The starting design was an antibody Fv set against the helices of a bacterial heavy-metal-associated domain-containing protein. Structures and outcomes here were computed, and every verdict on binding came from a prediction, not an experiment.

Target: MKELEIGVNGMNCGHCKMAVENELKDLSGVSNAEVSLEEKKVTVSLEDESLSVDKLYEAIEEAGFEPVK

Starting design: VH: QVQLQESGPGLVKPSETLSLTCTVSGGSISRGRWSWIRQPPGKGLEWIGYIYYSGSTSYNPSLKSRVTISVDTAKNQFSLNLNSVTAADTAVYYCARLPRKFRRLFNQDLGDPVWGQGTPVTVSS VL: DIVMTQSPLSLPVTPGEPASMSCRSSQSLEFSDFFNMVDWYLQKPGQSPQLLIYLNSFRDSGVSDRFSGSGSGTNFTLKISRVEAEDVGVYYCMQDRNRIFTFGPGTKVDIK

Backbone model:
Amino acid sequence: MKELEIGVNGMNCGHCKMAVENELKDLSGVSNAEVSLEEKKVTVSLEDESLSVDKLYEAIEEAGFEPVK
Amino acid sequence: QVQLQESGPGLVKPSETLSLTCTVSGGSISRGRWSWIRQPPGKGLEWIGYIYYSGSTSYNPSLKSRVTISVDTAKNQFSLNLNSVTAADTAVYYCARLPRKFRRLFNQDLGDPVWGQGTPVTVSS
Amino acid sequence: DIVMTQSPLSLPVTPGEPASMSCRSSQSLEFSDFFNMVDWYLQKPGQSPQLLIYLNSFRDSGVSDRFSGSGSGTNFTLKISRVEAEDVGVYYCMQDRNRIFTFGPGTKVDIK
Repeated sequence: MKELEIGVNGMNCGHCKMAVENELKDLSGVSNAEVSLEEKKVTVSLEDESLSVDKLYEAIEEAGFEPVK
Repeated sequence: QVQLQESGPGLVKPSETLSLTCTVSGGSISRGRWSWIRQPPGKGLEWIGYIYYSGSTSYNPSLKSRVTISVDTAKNQFSLNLNSVTAADTAVYYCARLPRKFRRLFNQDLGDPVWGQGTPVTVSS
Repeated sequence: DIVMTQSPLSLPVTPGEPASMSCRSSQSLEFSDFFNMVDWYLQKPGQSPQLLIYLNSFRDSGVSDRFSGSGSGTNFTLKISRVEAEDVGVYYCMQDRNRIFTFGPGTKVDIK
């Protein structure tokens, strides 16, 4: 199981954290996602290590925020 | 302002491939989620599929075996191919930018849904 | 797959009176305690669809406060507090919970 940290710009509220975490957890192959508002990042736990990082970026964008690539 | 315009033939013979192109202006296709939707005469809306600029796609399961959506970022366009058409595929075809509405709530640049005006396609037997 | 149904399919209305229509999903559209992944669109005659309500309860910019969305889980309602002639058209609910868009069959609103 692999963990990735992705910086995320624009998160400044509790609903922001929930949106990002849930969009990522809704992806097949993601077992967990945990946002730190303080550190402006999300830690993603991958069940499927072959999952493209582009899919993670798309999920963050669909939550309304900009991933740091 | 982002604008979308469908183009392609309005008449397609049965068993042939329907090919449509959507041209995006006033914004970049390299962001967002780009959809095709159709509406048969007098009937409701049916989503066909969407594509991200990365090439990542999702298709309506009822159409998946016949549908290909592609993107050309250099031309700022995305396209629909629907194989083996029948009279049941006669419809107005719309292209649209339809993000998940969290983008609407948190990031207005890509949050607005935008629809083309639609292009009628007839499959003549 | 998530199936969307709407009721009634035809809704004759009188200007000045309230109107209400419903949308049901075969699976929960809850994304969180606060958000349900259902939108409402209006397609006026001869026009492309336009967004009215997103995430169940948020009015799109420029949409009259006569429109309101409510409900949760699998049951959703669109209300018009006072119908106007310009409200004529077909109202579609649409779900985006599972990254597949599914439209309901529509509620056609006409003046009696």

Numbering runs sequentially along each chain; residues without a VH or VL label belong to the target. In CDR-H2, VH Tyr52 lay against Glu58 and hydrogen-bonded to Glu62, while VH Tyr53 bonded to Lys69. From CDR-H3, VH Phe102 covered Ala19 and Ala63, and VH Phe106 met His15 and Phe65. CDR-L1 rested along the helix from His15 to Glu23, and in CDR-L3, VL Arg97 and VL Arg99 paired with Asp26 and Glu23 respectively. This was the initial template, the best design so far, against which mutants were judged.

The first mutant, VH Phe102→Leu, VH Arg103→Ala and VL Phe31→Ser, came out far behind in the prediction. No reliable pose emerged. The arginine had made no stable contact, so the likelier cost was losing two rings, one over the alanines and one against Asn22 and Glu23.

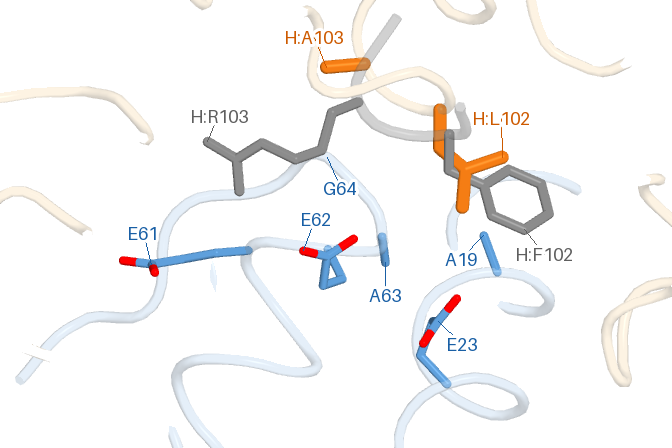
VH Phe102→Leu and VH Arg103→Ala near Ala19, Ala63 and Gly64, with old side chains gray, new ones orange and target residues blue. Only one of the repeated predictions is pictured each time, with dashes for its possible hydrogen bonds; a bond that most other predictions lack is treated as absent in the text.

VH Tyr52→Met, VH Arg103→Lys and VL Phe35→Leu were predicted to impair binding. The pose was uncertain, but methionine offers neither the ring that lay on Glu58 nor the hydroxyl suited to Glu62. VL Phe35 had only grazed His15.

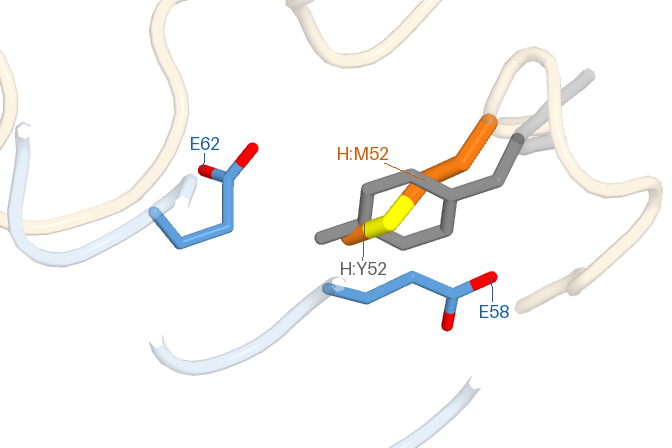
VH Tyr52→Met beside Glu58 and Glu62, with the mutant laid onto the template's pose.

With VH Tyr52→Phe, VH Arg100→Thr and VL Phe35→Val, the modelled interaction got weaker. Again there was no dependable pose. Keeping the ring at VH 52 was not enough in this combination, hinting that the hydroxyl mattered, though an arginine near Glu62 disappeared too.

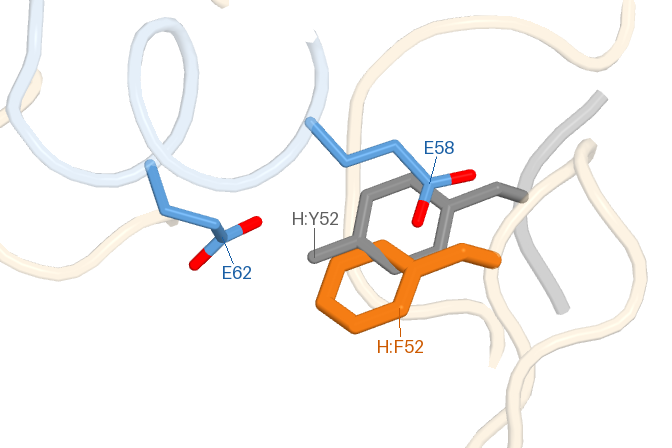
VH Tyr52→Phe beside Glu58 and Glu62.

VH Gln108→Lys with VL Ser32→Phe came out ahead in the prediction and became the template. The serine had touched only Met18, whereas phenylalanine spread across Met18, Ala19 and Asn22, and neighbouring VL Asp33 gained a hydrogen bond to His15. VH 108 had no lasting contact before or after, so covering this largely nonpolar patch was the more plausible explanation.

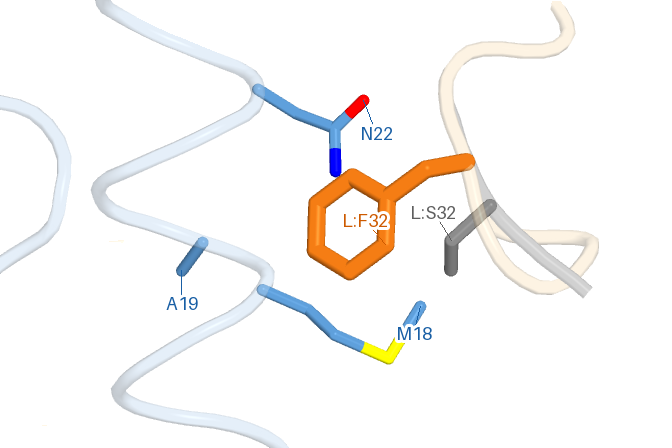
VL Ser32→Phe with Met18, Ala19 and Asn22.

The mutant carrying VH Tyr52→Glu and VH Tyr53→Arg was expected to be a much weaker binder. It could not be placed with confidence. The tyrosines had hydrogen-bonded to Glu61, Glu62 and Lys69, and their replacements risked repulsion twice over: glutamate among glutamates, and arginine near lysine.

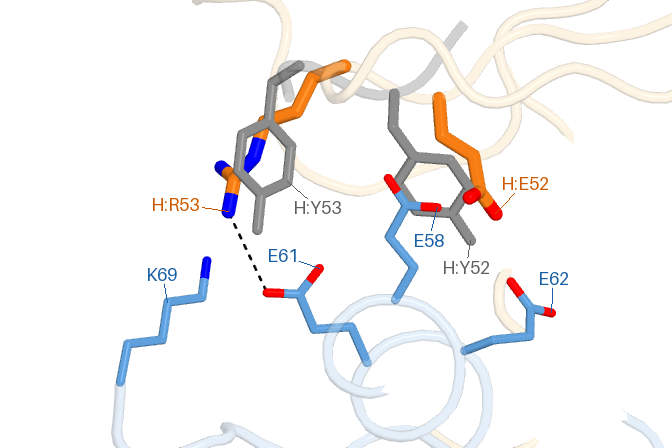
VH Tyr52→Glu and VH Tyr53→Arg with Glu58, Glu61, Glu62 and Lys69.

Combining VH Arg100→Tyr, VL Phe32→Asp and VL Asp33→Leu weakened the modelled interaction. The tyrosine reached Glu61 but gave up the arginine's salt bridge to Glu23. Aspartate only brushed Met18 and Asn22, and leucine lost the bond to His15, so much of the recently gained CDR-L1 contact was undone.

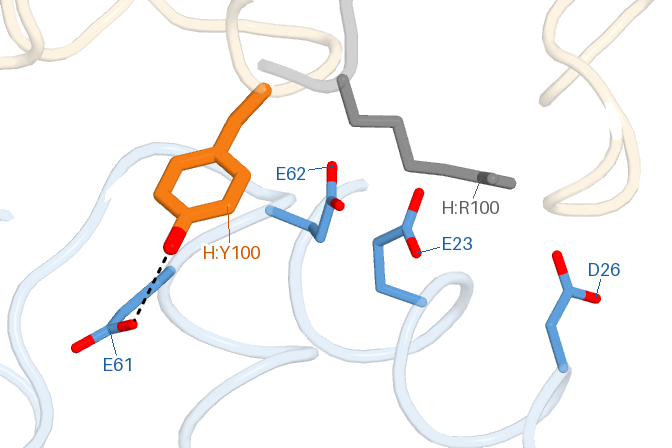
VH Arg100→Tyr with Glu23, Glu61 and Glu62.

VL Phe31→Trp, VL Phe32→Tyr and VL Arg97→Ser fell far behind in the prediction. The tryptophan sat on His15, Met18 and Ala19, away from its predecessor's place on Asn22, Glu23 and Asp26. The tyrosine bonded to Asn22 but lost Ala19, and the serine made no salt bridge to Asp26. The larger rings may have upset the loop's fit.

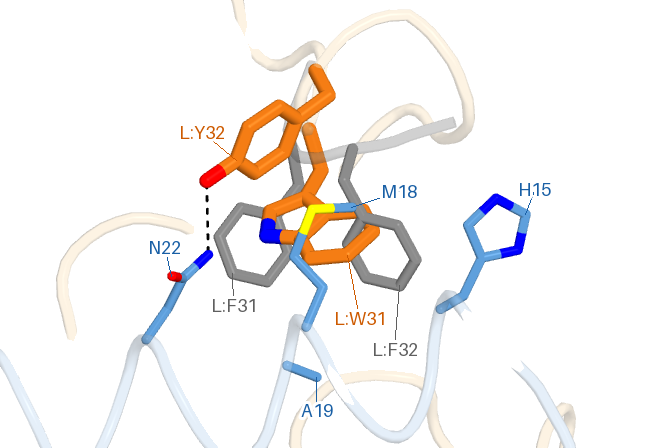
VL Phe31→Trp and VL Phe32→Tyr with His15, Met18, Ala19 and Asn22, the template laid onto the new pose.

VH Asn107→Gly, VL Met37→Tyr and VL Arg99→Tyr were predicted to improve binding, and all three were carried forward. VL Tyr99 traded salt bridges to Glu23 and Asp26 for packing on Asp26 and Leu27, while still hydrogen-bonding to Glu23. VL Tyr37 skimmed Asn22 and Asp26, and the glycine made no stable contact. The pose also shifted, pairing VH Arg31 with Glu61, so credit was hard to assign.

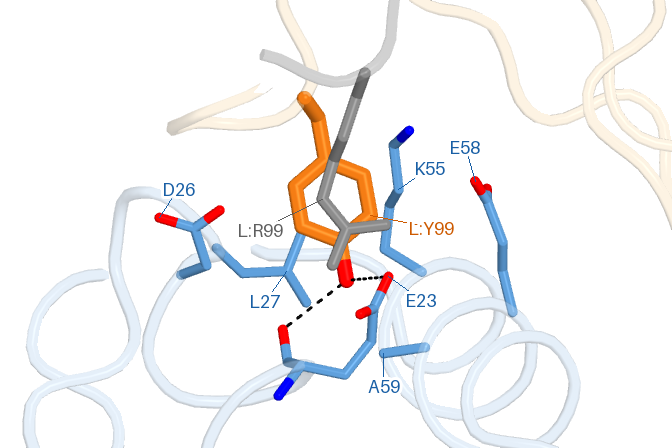
VL Arg99→Tyr with Glu23, Asp26 and Leu27.

The modelled interaction got stronger with VH Arg103→Ala, VH Leu110→Pro, VL Tyr37→Arg and VL Val38→Leu, making this mutant the template. VL Arg37 turned a glancing contact into a salt bridge with Glu23, a sensible match for this acidic surface. The alanine just reached Gly64, the proline gave up contact with it, and VL Leu38 stayed off the target. Their contributions were unclear, but alanine at VH 103 was evidently tolerable here.

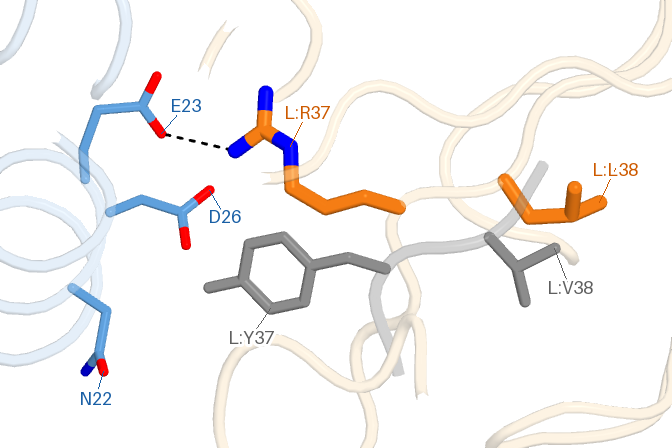
VL Tyr37→Arg and VL Val38→Leu near Asn22, Glu23 and Asp26.

VH Thr57→Asn and VL Arg97→Glu left predicted binding about level, and the template stayed. VH 57 bonded to Lys55 through its backbone, which survived the swap. The glutamate replaced a salt bridge to Asp26 with a like charge, but VL Arg37 now paired with Asp26, perhaps compensating.

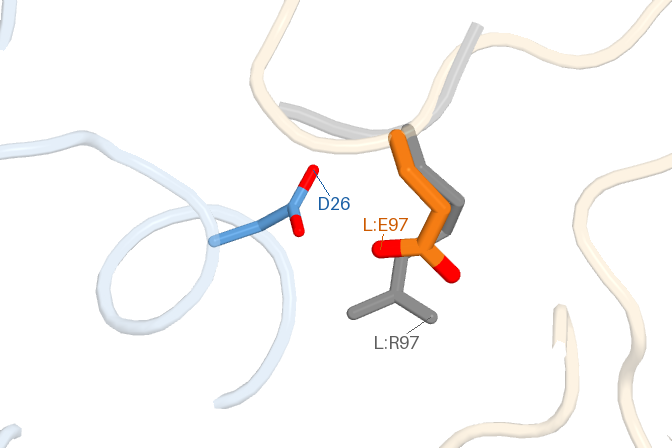
VL Arg97→Glu beside Asp26.

A weaker binder was expected from VH Gly32→Ile, VL Phe34→Glu and VL Tyr99→Asn. The isoleucine made only slight contact with Glu61, and the glutamate lost the ring's hold on His15. Asparagine, shorter than tyrosine, dropped the bond to Glu23's backbone and hardly reached Asp26 and Leu27. Two lost aromatic contacts could account for the result.

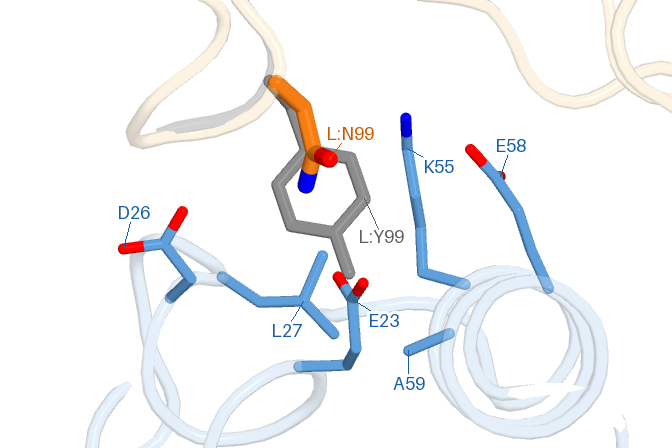
VL Tyr99→Asn with Glu23, Asp26 and Leu27.

VH Gly32→Pro with VH Tyr50→Trp was predicted to impair binding severely. The tyrosine had hydrogen-bonded to both Lys55 and Glu58, something a hydroxyl can do as donor and acceptor; tryptophan merely grazed them. Proline made no stable contact and may have distorted CDR-H1, since adjacent VH Arg33 lost its salt bridges to Glu23 and Glu58.

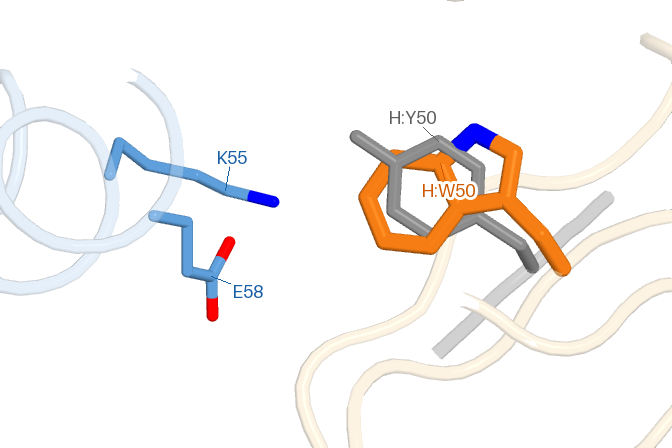
VH Tyr50→Trp with Lys55 and Glu58.

The prediction put VH Tyr50→Trp, VH Arg100→Asp, VL Arg97→His and VL Asn98→Pro far behind. No credible pose was found. Aspartate reversed a charge that had paired with Glu62, and the tyrosine's hydroxyl was gone again. Both VL positions had held Asp26, VL Asn98 through its backbone, where proline cannot donate a hydrogen bond.

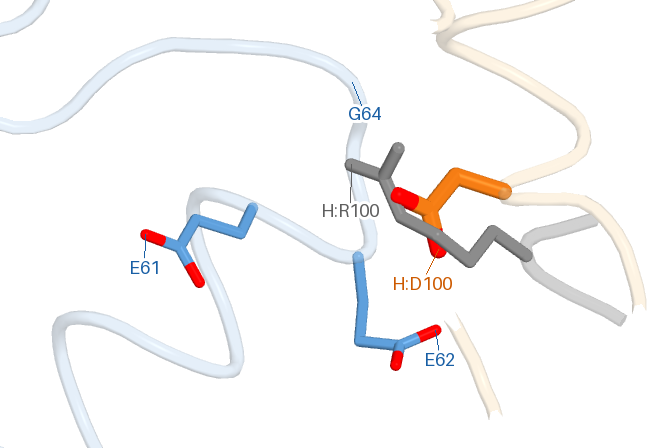
VH Arg100→Asp with Glu61, Glu62 and Gly64.

For VH Arg33→Glu, VH Tyr53→Phe, VL Phe34→Leu and VL Tyr99→Trp, the modelled interaction became much weaker. The pose was unresolved, but putting an acid where arginine had bridged Glu23 and Glu58 was a likely cause. The other mutations removed a hydroxyl that suited Glu61 and Lys69 and altered the packing on His15 and Leu27.

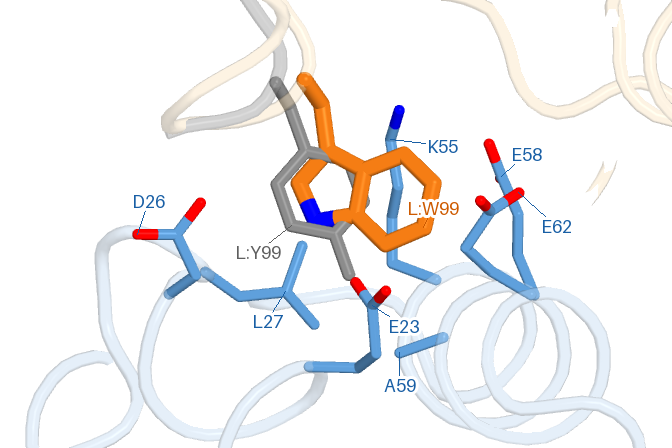
VL Tyr99→Trp with Glu23, Asp26 and Leu27.

VH Tyr53→Asn, VH Pro99→Asn and VH Phe102→Lys came out behind in the prediction. VH Asn53 kept a hydrogen bond to Glu61 but lost the packing there and the bond to Lys69. The lysine exchanged nonpolar contact with Ala63 for bonds to the backbone of Glu62 and Ala63, while VH 99 remained off the target. The new bonds apparently did not repay the losses.

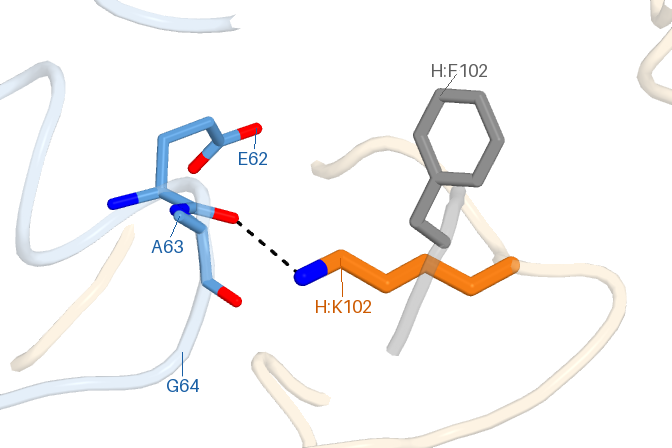
VH Phe102→Lys with Glu62, Ala63 and Gly64, the template laid onto the new pose.

Pairing VH Tyr53→Asn with VL Tyr99→His gave a mutant expected to bind far more weakly. This time the asparagine scarcely reached Glu61, and histidine kept Leu27 but lost Glu23 and Asp26. Both sites seemed to need tyrosine's reach.

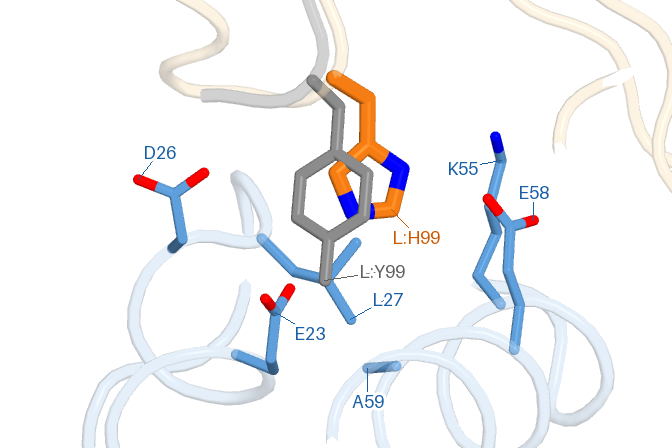
VL Tyr99→His with Glu23, Asp26 and Leu27.

The best design overall was the template that introduced VL Arg37. It also carried VL Phe32, VL Leu38, VL Tyr99, VH Ala103, VH Gly107, VH Lys108 and VH Pro110, and it came out far ahead of the start in the prediction, with a confidently modelled interface.

Final design: VH: QVQLQESGPGLVKPSETLSLTCTVSGGSISRGRWSWIRQPPGKGLEWIGYIYYSGSTSYNPSLKSRVTISVDTAKNQFSLNLNSVTAADTAVYYCARLPRKFARLFGKDPGDPVWGQGTPVTVSS VL: DIVMTQSPLSLPVTPGEPASMSCRSSQSLEFFDFFNRLDWYLQKPGQSPQLLIYLNSFRDSGVSDRFSGSGSGTNFTLKISRVEAEDVGVYYCMQDRNYIFTFGPGTKVDIK

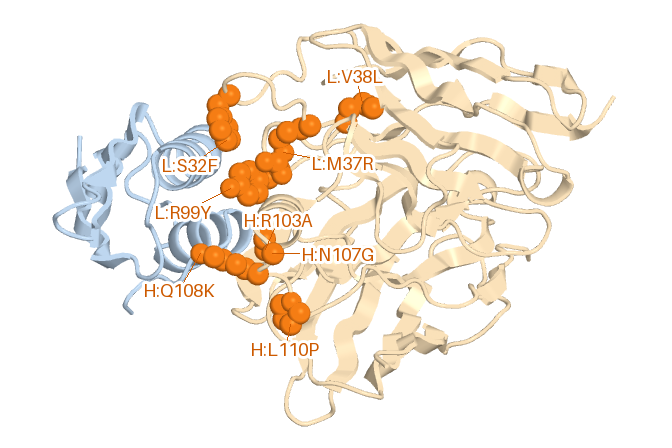
The final complex, with the target pale blue, the binder pale orange and side chains that differ from the start as orange spheres.

Because mutations always came in groups, the lessons for individual positions were inferences. Along the acidic helix carrying Glu58, Glu61 and Glu62, the predictions favored tyrosines at VH 50, 52 and 53, which could pack and hydrogen-bond at once. They favored arginines at VH 33, VH 100 and VL 37 to meet Glu23, Glu58 and Glu62. Phenylalanines at VL 31, 32 and 34 suited the stretch from His15 to Asp26, another at VH 102 suited Ala63, and tyrosine at VL 99 reached both Glu23 and Leu27.

The predictions generally went against shrinking these rings, removing their hydroxyls or enlarging them to tryptophan. They also went against acids at VH 33, 52 and 100, although one was tolerated at VL 97 with an arginine nearby. Above all, they favored well-fitted aromatic rings on the helices, with positive charges placed to meet the target's carboxylates.